The binder covered a surface of an anti-sigma factor antagonist from unclassified Ignavibacteriales, made up of helical segments and neighbouring loops in which hydrophobic side chains lay among charged ones. The target sequence, possibly one domain of the protein, was: MKFSSENREGMTIENVHLARATYNCAEEFKEILNKNITKNNFNFIVNLEECKYMDSTFLGALVSISKKLKELGGSLKIANLHSEALILFEITGMMRIFEVYKNVDEAVANFTNSVEK

The starting design was an 86-residue minibinder: QEESDFRYYYDEDDEEDLEELRKVRRIARRFRRVYPRIYRKYKRALDRLLESVERSEEAEEALDGAEEIGDDFIELALEFARKNAQ

Backbone model:
């Protein structure tokens, strides 16, 4: 299974079970996330724990989804980036677009704190 | 200005997290020194993308263009990260 979805604390967690997230899967990933957008689920965490490589098409998919979620009043958070991907995000400036967390638990905690207030 | 662009959430009390962030930033600075022209070209595209997202323009069209320009950059950055993450 390339992707799996779960819900926690009002967030939808999308797990990417691919070592290489590329143009070959970018459309399927966008379709899965779009299908999971509901009246109560505008806030997503993309878990990249298993992912060591991304191409520009997959990164573009993440940016596109992030903008869509923002337009709906929600958010996209990134979690569990490996060192190489984290360096890539720093080099490319993706930190200016995405909220990046050490792990899923931290991303969920940040969301629950902001909603309670 | 640089602090307002940073959206990486690590525990500041965790020494391993802080050390990882320092290494990541150090490697990113080295990449920019080694490939300054390539980085500058990409940086201009990134700045246009960020402006478009902020202004709610047709970001998907701009993103598609930037993605094509970025593939060689992405692969170069990942190769560099792999060699320097040791």
């Amino acid at each position: 299974m390339k992707f799996s979805s779960e819900n926690r604390e009002g967030m939808t967690i999308e797990n990417v079970h691919l070592a290489r997230a590329t143009y070959n899967c970018a459309e399927e990933f966008k379709e899965i996330l779009n299908k999971n957008i509901t009246k109560n689920n505008f806030n997503f965490i993309v878990n990249l724990e298993e992912c060591k490589y991304m191409d520009s098409t997959f990164l573009g998919a993440l940016v596109s989804i992030s903008k869509k979620l923002k337009e709906l009043g929600g958010s996209l958070k990134i979690a569990n980036l490996h060192s190489e991907a984290l360096i890539l995000f720093e080099i490319t400036g993706m930190m200016r677009i995405f909220e990046v967390y050490k792990n899923v638990d931290e991303a969920v905690a940040n969301f629950t704190n902001s909603v309670e207030k | 200005q640089e602090e307002s662009d940073f959206r990486y959430y690590y525990d500041e009390d965790d020494e391993e997290d802080l050390e990882e962030l320092r290494k990541v930033r150090r490697i990113a600075r080295r990449f920019r020194r080694v490939y300054p022209r390539i980085y500058r070209k990409y940086k201009r595209a990134l700045d246009r993308l960020l402006e478009s997202v902020e202004r709610s323009e047709e970001a998907e069209e701009a993103l598609d263009g930037a993605e094509e320009i970025g593939d060689d950059f992405i692969e170069l950055a990942l190769e560099f990260a792999r060699k320097n993450a040791q």

All structures were models, and all effects on binding were predicted from them rather than measured. Each variant was made from the running best, initially the starting design, and compared with it. Mutations always refer to the binder, and target residues are identified as such.

The variant I27V+L63P+A77K was predicted to be strongly destabilizing for binding. No reliable pose was obtained, so its contacts could not be assessed. In the starting design, binder I27 in helix 1 lay against target I87, A77 in helix 4 met target I91, and L63 in helix 3 only grazed the target. A charge beside a hydrophobic patch or a proline within a helix could each have been costly, but their effects were not separated.

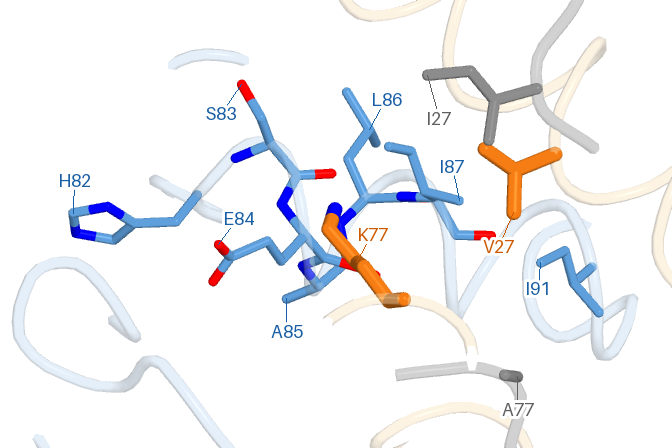
A77K and I27V laid onto the earlier design's pose near target I87 and I91, with old side chains gray, new ones orange and target residues blue. Dashes in these pictures mark polar contacts in a single prediction; the text counts only contacts that most of the models share.

L78Y seemed to help predicted binding and became part of the running best. The leucine, in helix 4, had contacted target Y53 and L88, whereas the tyrosine lay against target Y53 and E84. Binder I74 also gained contact with target Y53, although binder E75 lost its hydrogen bond to that residue. An aromatic ring with a polar tip plausibly suited a site bordered by both aromatic and charged groups.

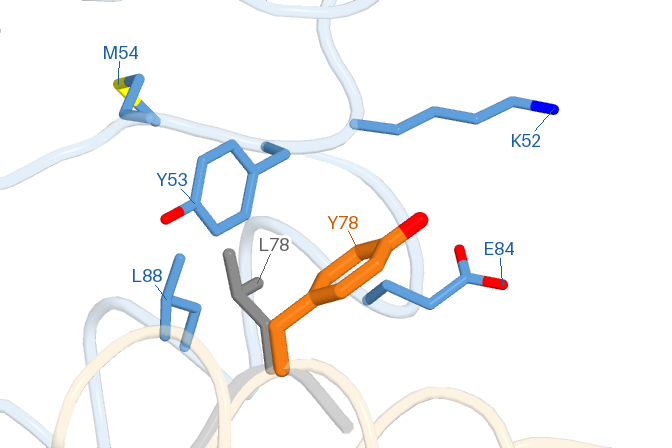
L78Y with target Y53, M54, E84 and L88.

Benchmarked against the running best, A77Y ranked far lower for predicted binding. Where the alanine had met target I91, the tyrosine contacted target I87, L88 and I91 and hydrogen-bonded to the backbone of target E84 and L88. Further along helix 4, however, binder A81 and R82 lost their contacts with target I87 and E84, respectively. The ring may have been too bulky for the helix to sit closely.

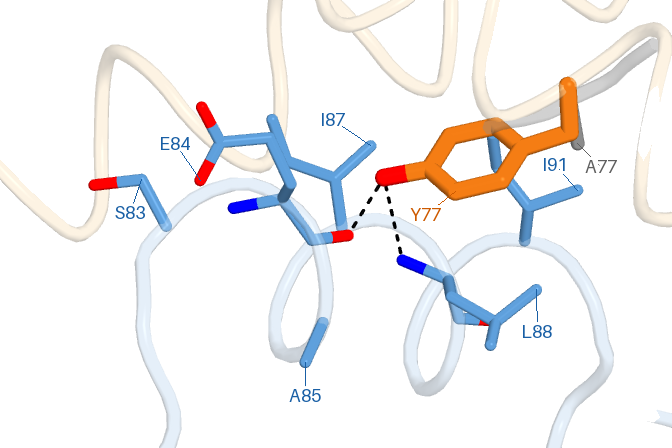
A77Y among target E84, I87, L88 and I91.

Introduced together, R7F+D17Q+Y42N were a predicted improvement for binding, and all three were carried forward. At loop position 7, phenylalanine gave up the arginine's salt bridge to target E99 and its hydrogen bond to the backbone of target I97, but kept the backbone pairing with target V100 and added one with target M95. D17Q in helix 1 removed a salt bridge to target K102, and Y42N in helix 2 removed contact with target T92, which binder L46 now touched. Better backbone pairing may have outweighed these losses, but no single mutation could be credited.

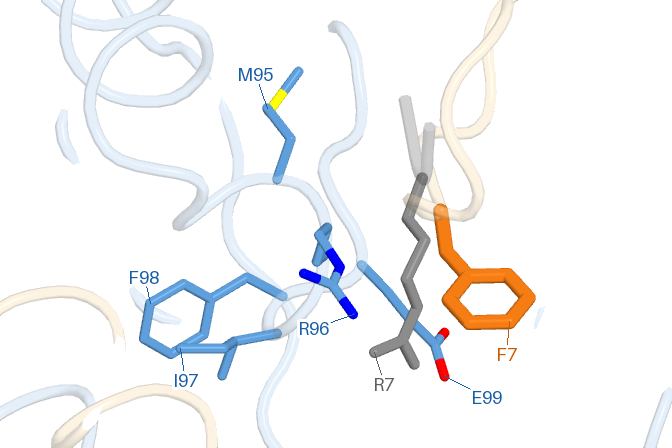
R7F beside target M95, R96, I97, F98 and E99.

With D71Q, predicted affinity was lower than that of the running best. The aspartate, in helix 4, had only brushed target S56, while the glutamine hydrogen-bonded to target Y53 and S56 and contacted target D55. These additions did not explain the outcome. The cost may have arisen elsewhere, since binder S52, V53 and A66 lost their links to target K67, I97 and S56, respectively.

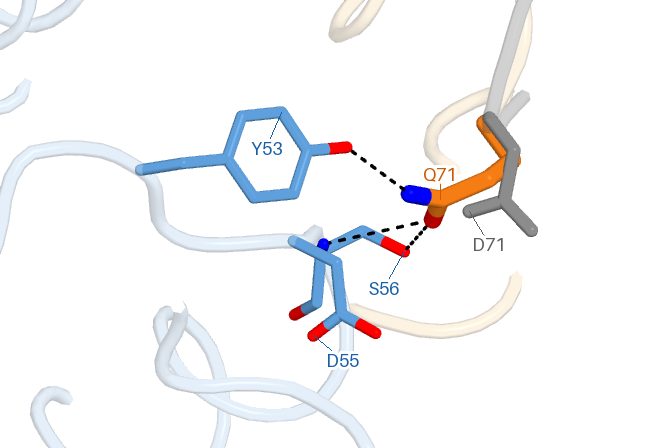
D71Q with target Y53, D55 and S56.

Y9H+L46F+S52A was predicted to bind about as well as the running best and was not retained. At loop position 9, histidine preserved the tyrosine's contacts with target E99 and Y101 and its backbone pairing with target V100. In helix 2, phenylalanine 46 kept the contact with target T92 and reached target M94, while alanine 52 lost the backbone hydrogen bond to target K67. Small gains and losses may have cancelled.

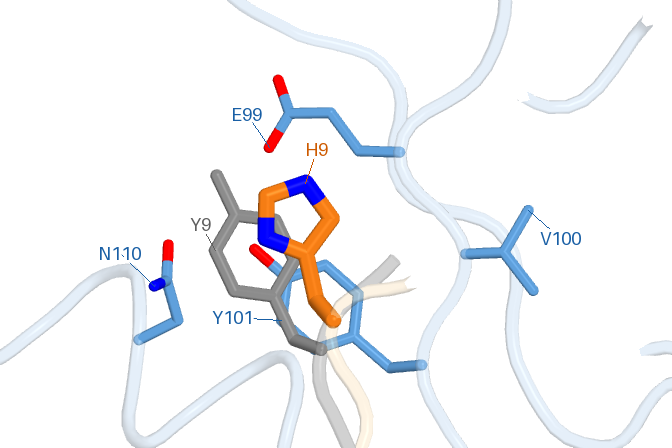
Y9H beside target E99, V100 and Y101.

The combination Q17D+L46F+A77Y was strongly destabilizing for modelled binding. Aspartate 17 restored the salt bridge to target K102, and phenylalanine 46 again touched target T92 and M94. Tyrosine 77 made extensive contact with target E84, I87, L88 and I91, while binder F73 lost its hold on target I91. A77Y was the likeliest cause, given its earlier effect alone.

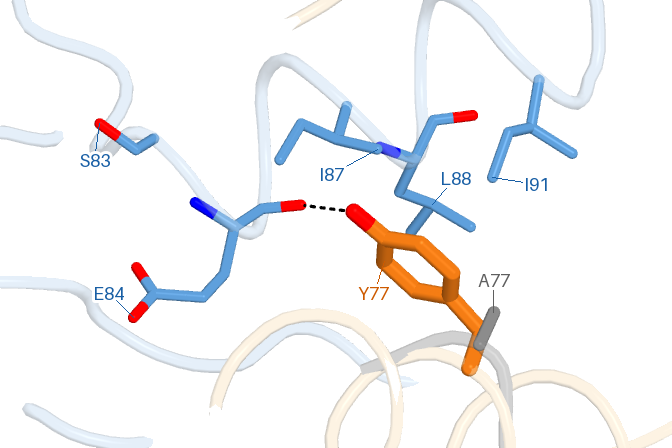
A77Y with target E84, I87, L88 and I91.

F6E seemed not to matter for predicted binding, and the running best was kept. The phenylalanine, in the N-terminal loop, had rested against target R96. The glutamate made no persistent contact despite its complementary charge, and binder F7 gained contact with target M95. The ring at position 6 therefore appeared dispensable.

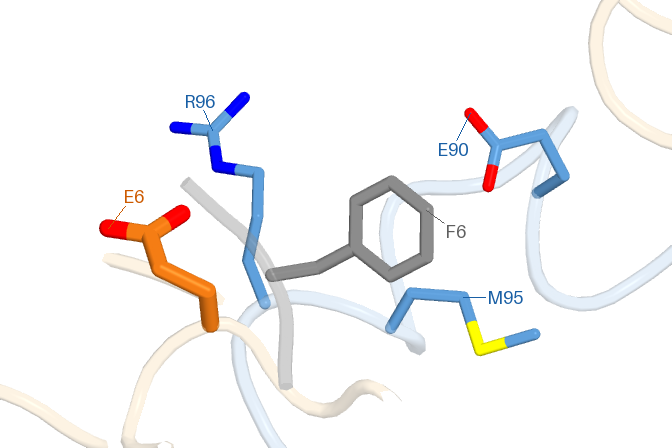
F6E near target E90, M95 and R96.

Y9H+A66Y+E67I ranked below the running best for predicted binding. Histidine 9 again preserved the existing contacts. In helix 3, tyrosine 66 touched target M94 but lost the alanine's backbone hydrogen bond to target S56, and isoleucine 67 only skimmed target S56, T57 and G60, where glutamate had made no lasting contact. Helix 2 also lost contacts with target K67, T92 and I97, suggesting that the helix 3 mutations had shifted the fit.

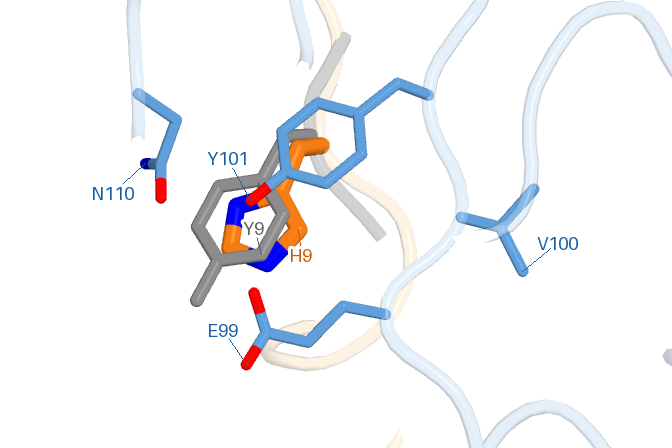
Y9H with target E99, V100, Y101 and N110.

Introduced alone into the current running best, A77Y was a large setback for predicted binding. The alanine had lightly touched target L88 and I91, and the tyrosine settled against target I91 only. Binder L46, S52 and V53 lost their contacts with target T92, K67 and I97, respectively. The details differed between models, but the repeated penalty suggested little room at position 77.

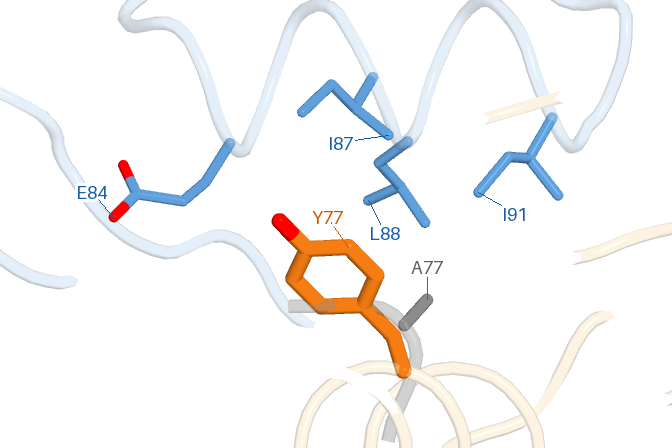
A77Y near target I87, L88 and I91.

For S56G, computed affinity was lower than for the running best. The serine, in the binder loop after helix 2, had formed a hydrogen bond involving the backbone with target K67, which the glycine scarcely touched. Binder A66 and I69 also lost contact with target S56. Glycine's flexibility may have loosened the loop and the segment following it.

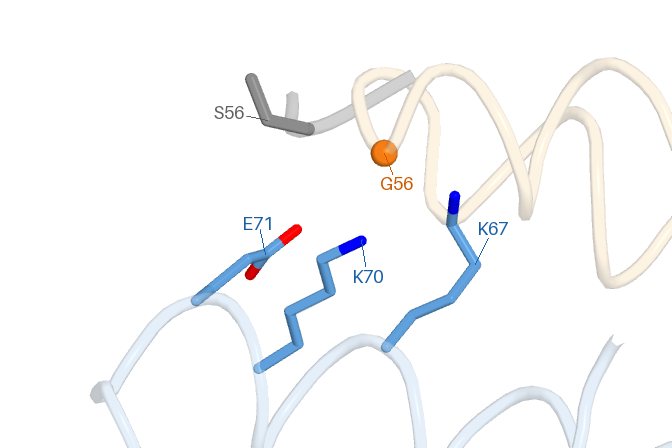
Binder S56G near target K67, K70 and E71.

Y9H on its own was expected to bind as well as the running best and was not adopted. The histidine retained the contacts with target E99 and Y101 and the backbone pairing with target V100, and its added hydrogen bond to target Y101 brought no evident benefit. Either ring apparently served at this position.

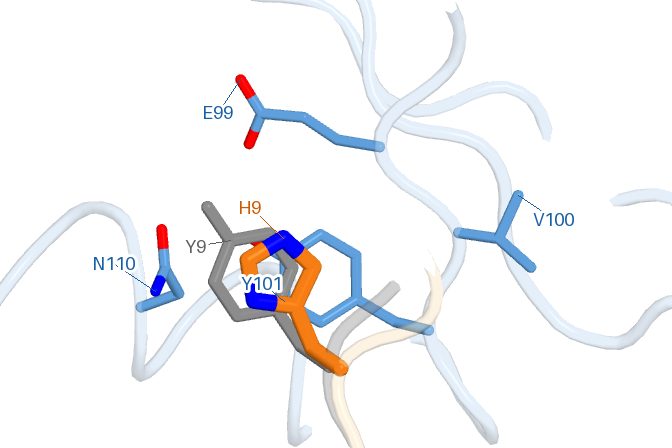
Y9H alongside target E99, V100 and Y101.

F7G+D71Q+A77Y was predicted to be strongly destabilizing for binding. Glycine 7 kept the backbone pairing with target V100 but lost that with target M95, and glutamine 71 only grazed target D55 and S56. Tyrosine 77 met target I87 and I91, while binder I27 and A28 in helix 1 lost their contacts with the same target helix. D71Q and A77Y had each been unfavorable alone, so the effect of F7G remained unknown.

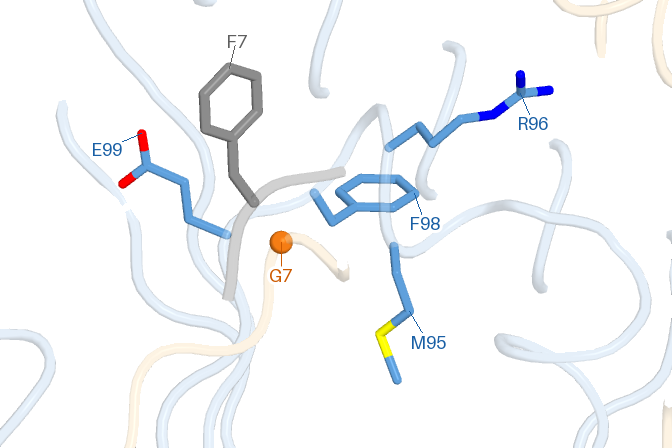
F7G beside target M95, R96, F98 and E99.

F6E+V53E+R55G seemed to hurt predicted binding. Glutamate 6 touched target M95 but lay near the like charge of target E90. In helix 2, V53E gave up a hydrophobic contact with target I97, and in the next loop R55G lost a backbone hydrogen bond to target K67. Because F6E alone had been neutral, the other two mutations were the more probable causes.

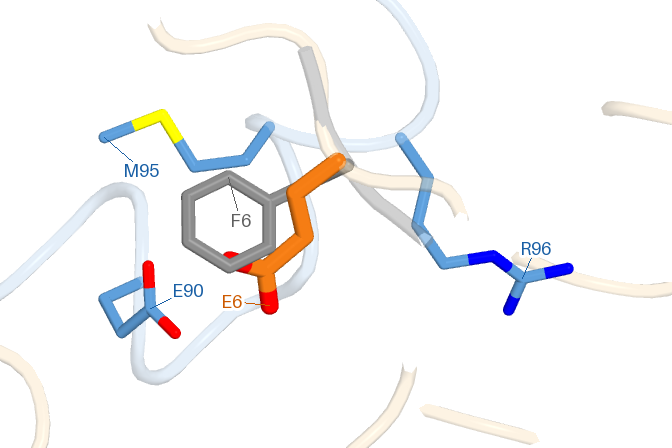
F6E with target E90, M95 and R96.

Against the running best, I27M+F31I+Y78N ranked far lower for predicted binding, and the model gave no dependable pose. Binder I27 and F31 in helix 1 had covered target I87 and I91. In the running best, Y78 contacted target Y53, E84, A85 and L88 and hydrogen-bonded to the backbone of target M54. A short, polar asparagine was unlikely to span that site, although the helix 1 mutations could also have contributed.

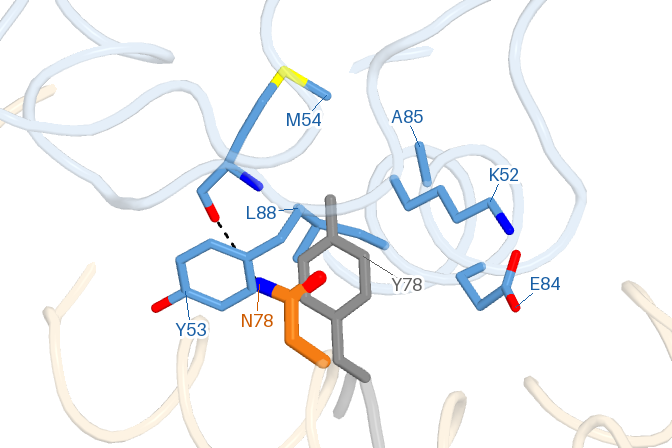
Y78N among target Y53, M54, E84, A85 and L88.

Introducing L49R+L50N+E75A was a setback for modelled binding. In helix 2, arginine 49 lay against target V63, replacing a leucine that had lightly touched target V63, M94 and I97. Asparagine 50 kept contact with target I97 and hydrogen-bonded to the backbone of target T92, but lost the leucine's contact with target R96. In helix 4, alanine 75 largely withdrew from target Y53. Polar groups at a mostly hydrophobic patch may have been costly, but no mutation was isolated.

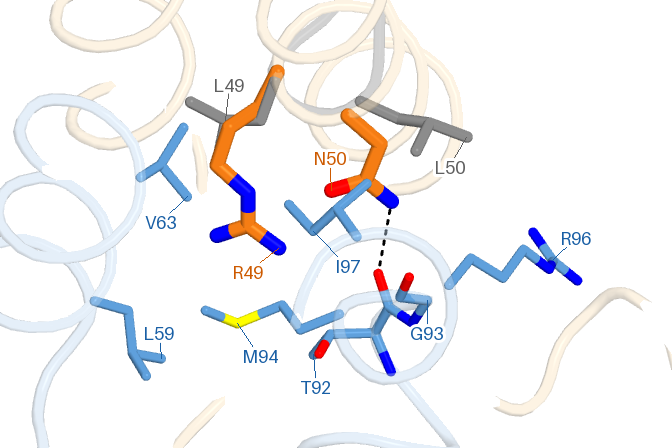
L50N and L49R near target V63, T92, M94, R96 and I97.

With S52Y, predicted affinity was similar to that of the running best, which stayed in place. The tyrosine kept the serine's backbone hydrogen bond to target K67 and added contacts with target V63 and K67. This helix 2 position apparently had room for a ring but gained little from it.

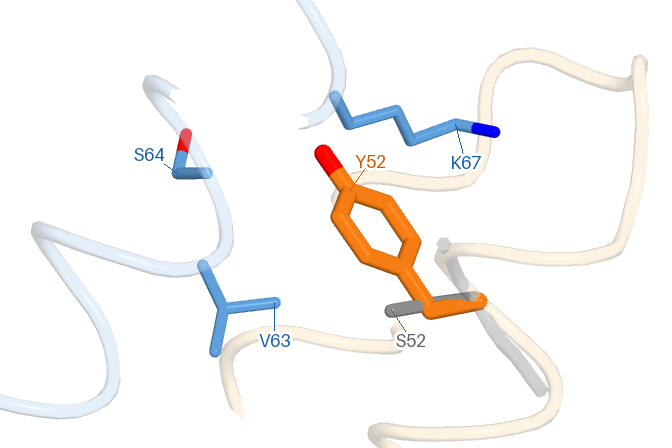
S52Y beside target V63, S64 and K67.

L46A was predicted to be a worse binder than the running best. The leucine, in helix 2, had rested against target T92, whereas the alanine hardly reached target T92 and G93. Binder A28 and V53 also lost contact with target I91 and I97, respectively. A new salt bridge between binder D47 and target R96 evidently did not compensate, suggesting that hydrophobic bulk was needed here.

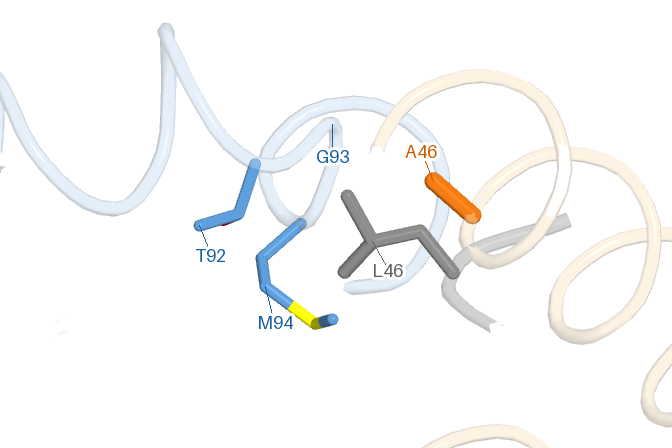
L46A with target T92, G93 and M94.

The best design overall carried R7F+D17Q+Y42N+L78Y. It ranked above the starting design for predicted binding, and its interface was modelled with confidence. Its sequence was: QEESDFFYYYDEDDEEQLEELRKVRRIARRFRRVYPRIYRKNKRALDRLLESVERSEEAEEALDGAEEIGDDFIELAYEFARKNAQ

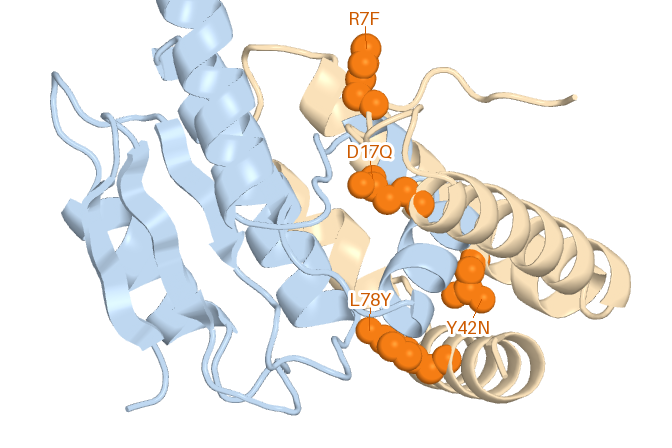
The final complex, with the target pale blue, the binder pale orange and side chains that differ from the start as orange spheres.

Overall, the predictions favored hydrophobic coverage of target I87, L88, I91 and T92, supplied by binder V24, I27, A28, F31, F73, I74 and A81, although these positions were not tested individually. They preferred tyrosine to leucine at binder position 78, beside target Y53 and E84, and small alanine to tyrosine at position 77. Near target T92 and I97, they favored a substantial hydrophobic side chain at binder position 46 and, less certainly, nonpolar residues at positions 49, 50 and 53. Binder residues 7 and 9 carried backbone pairing with target V100, with either tyrosine or histidine accepted at 9, while positions 6 and 52 tolerated quite different side chains.

The changes to avoid, according to the predictions, were a bulky ring at binder position 77, alanine at 46, glutamine at 71 and glycine at 56 in the loop facing target K67. Added hydrogen bonds or salt bridges did not by themselves improve predicted binding, which appeared to depend more on keeping the binder's helices and loops seated together on the target.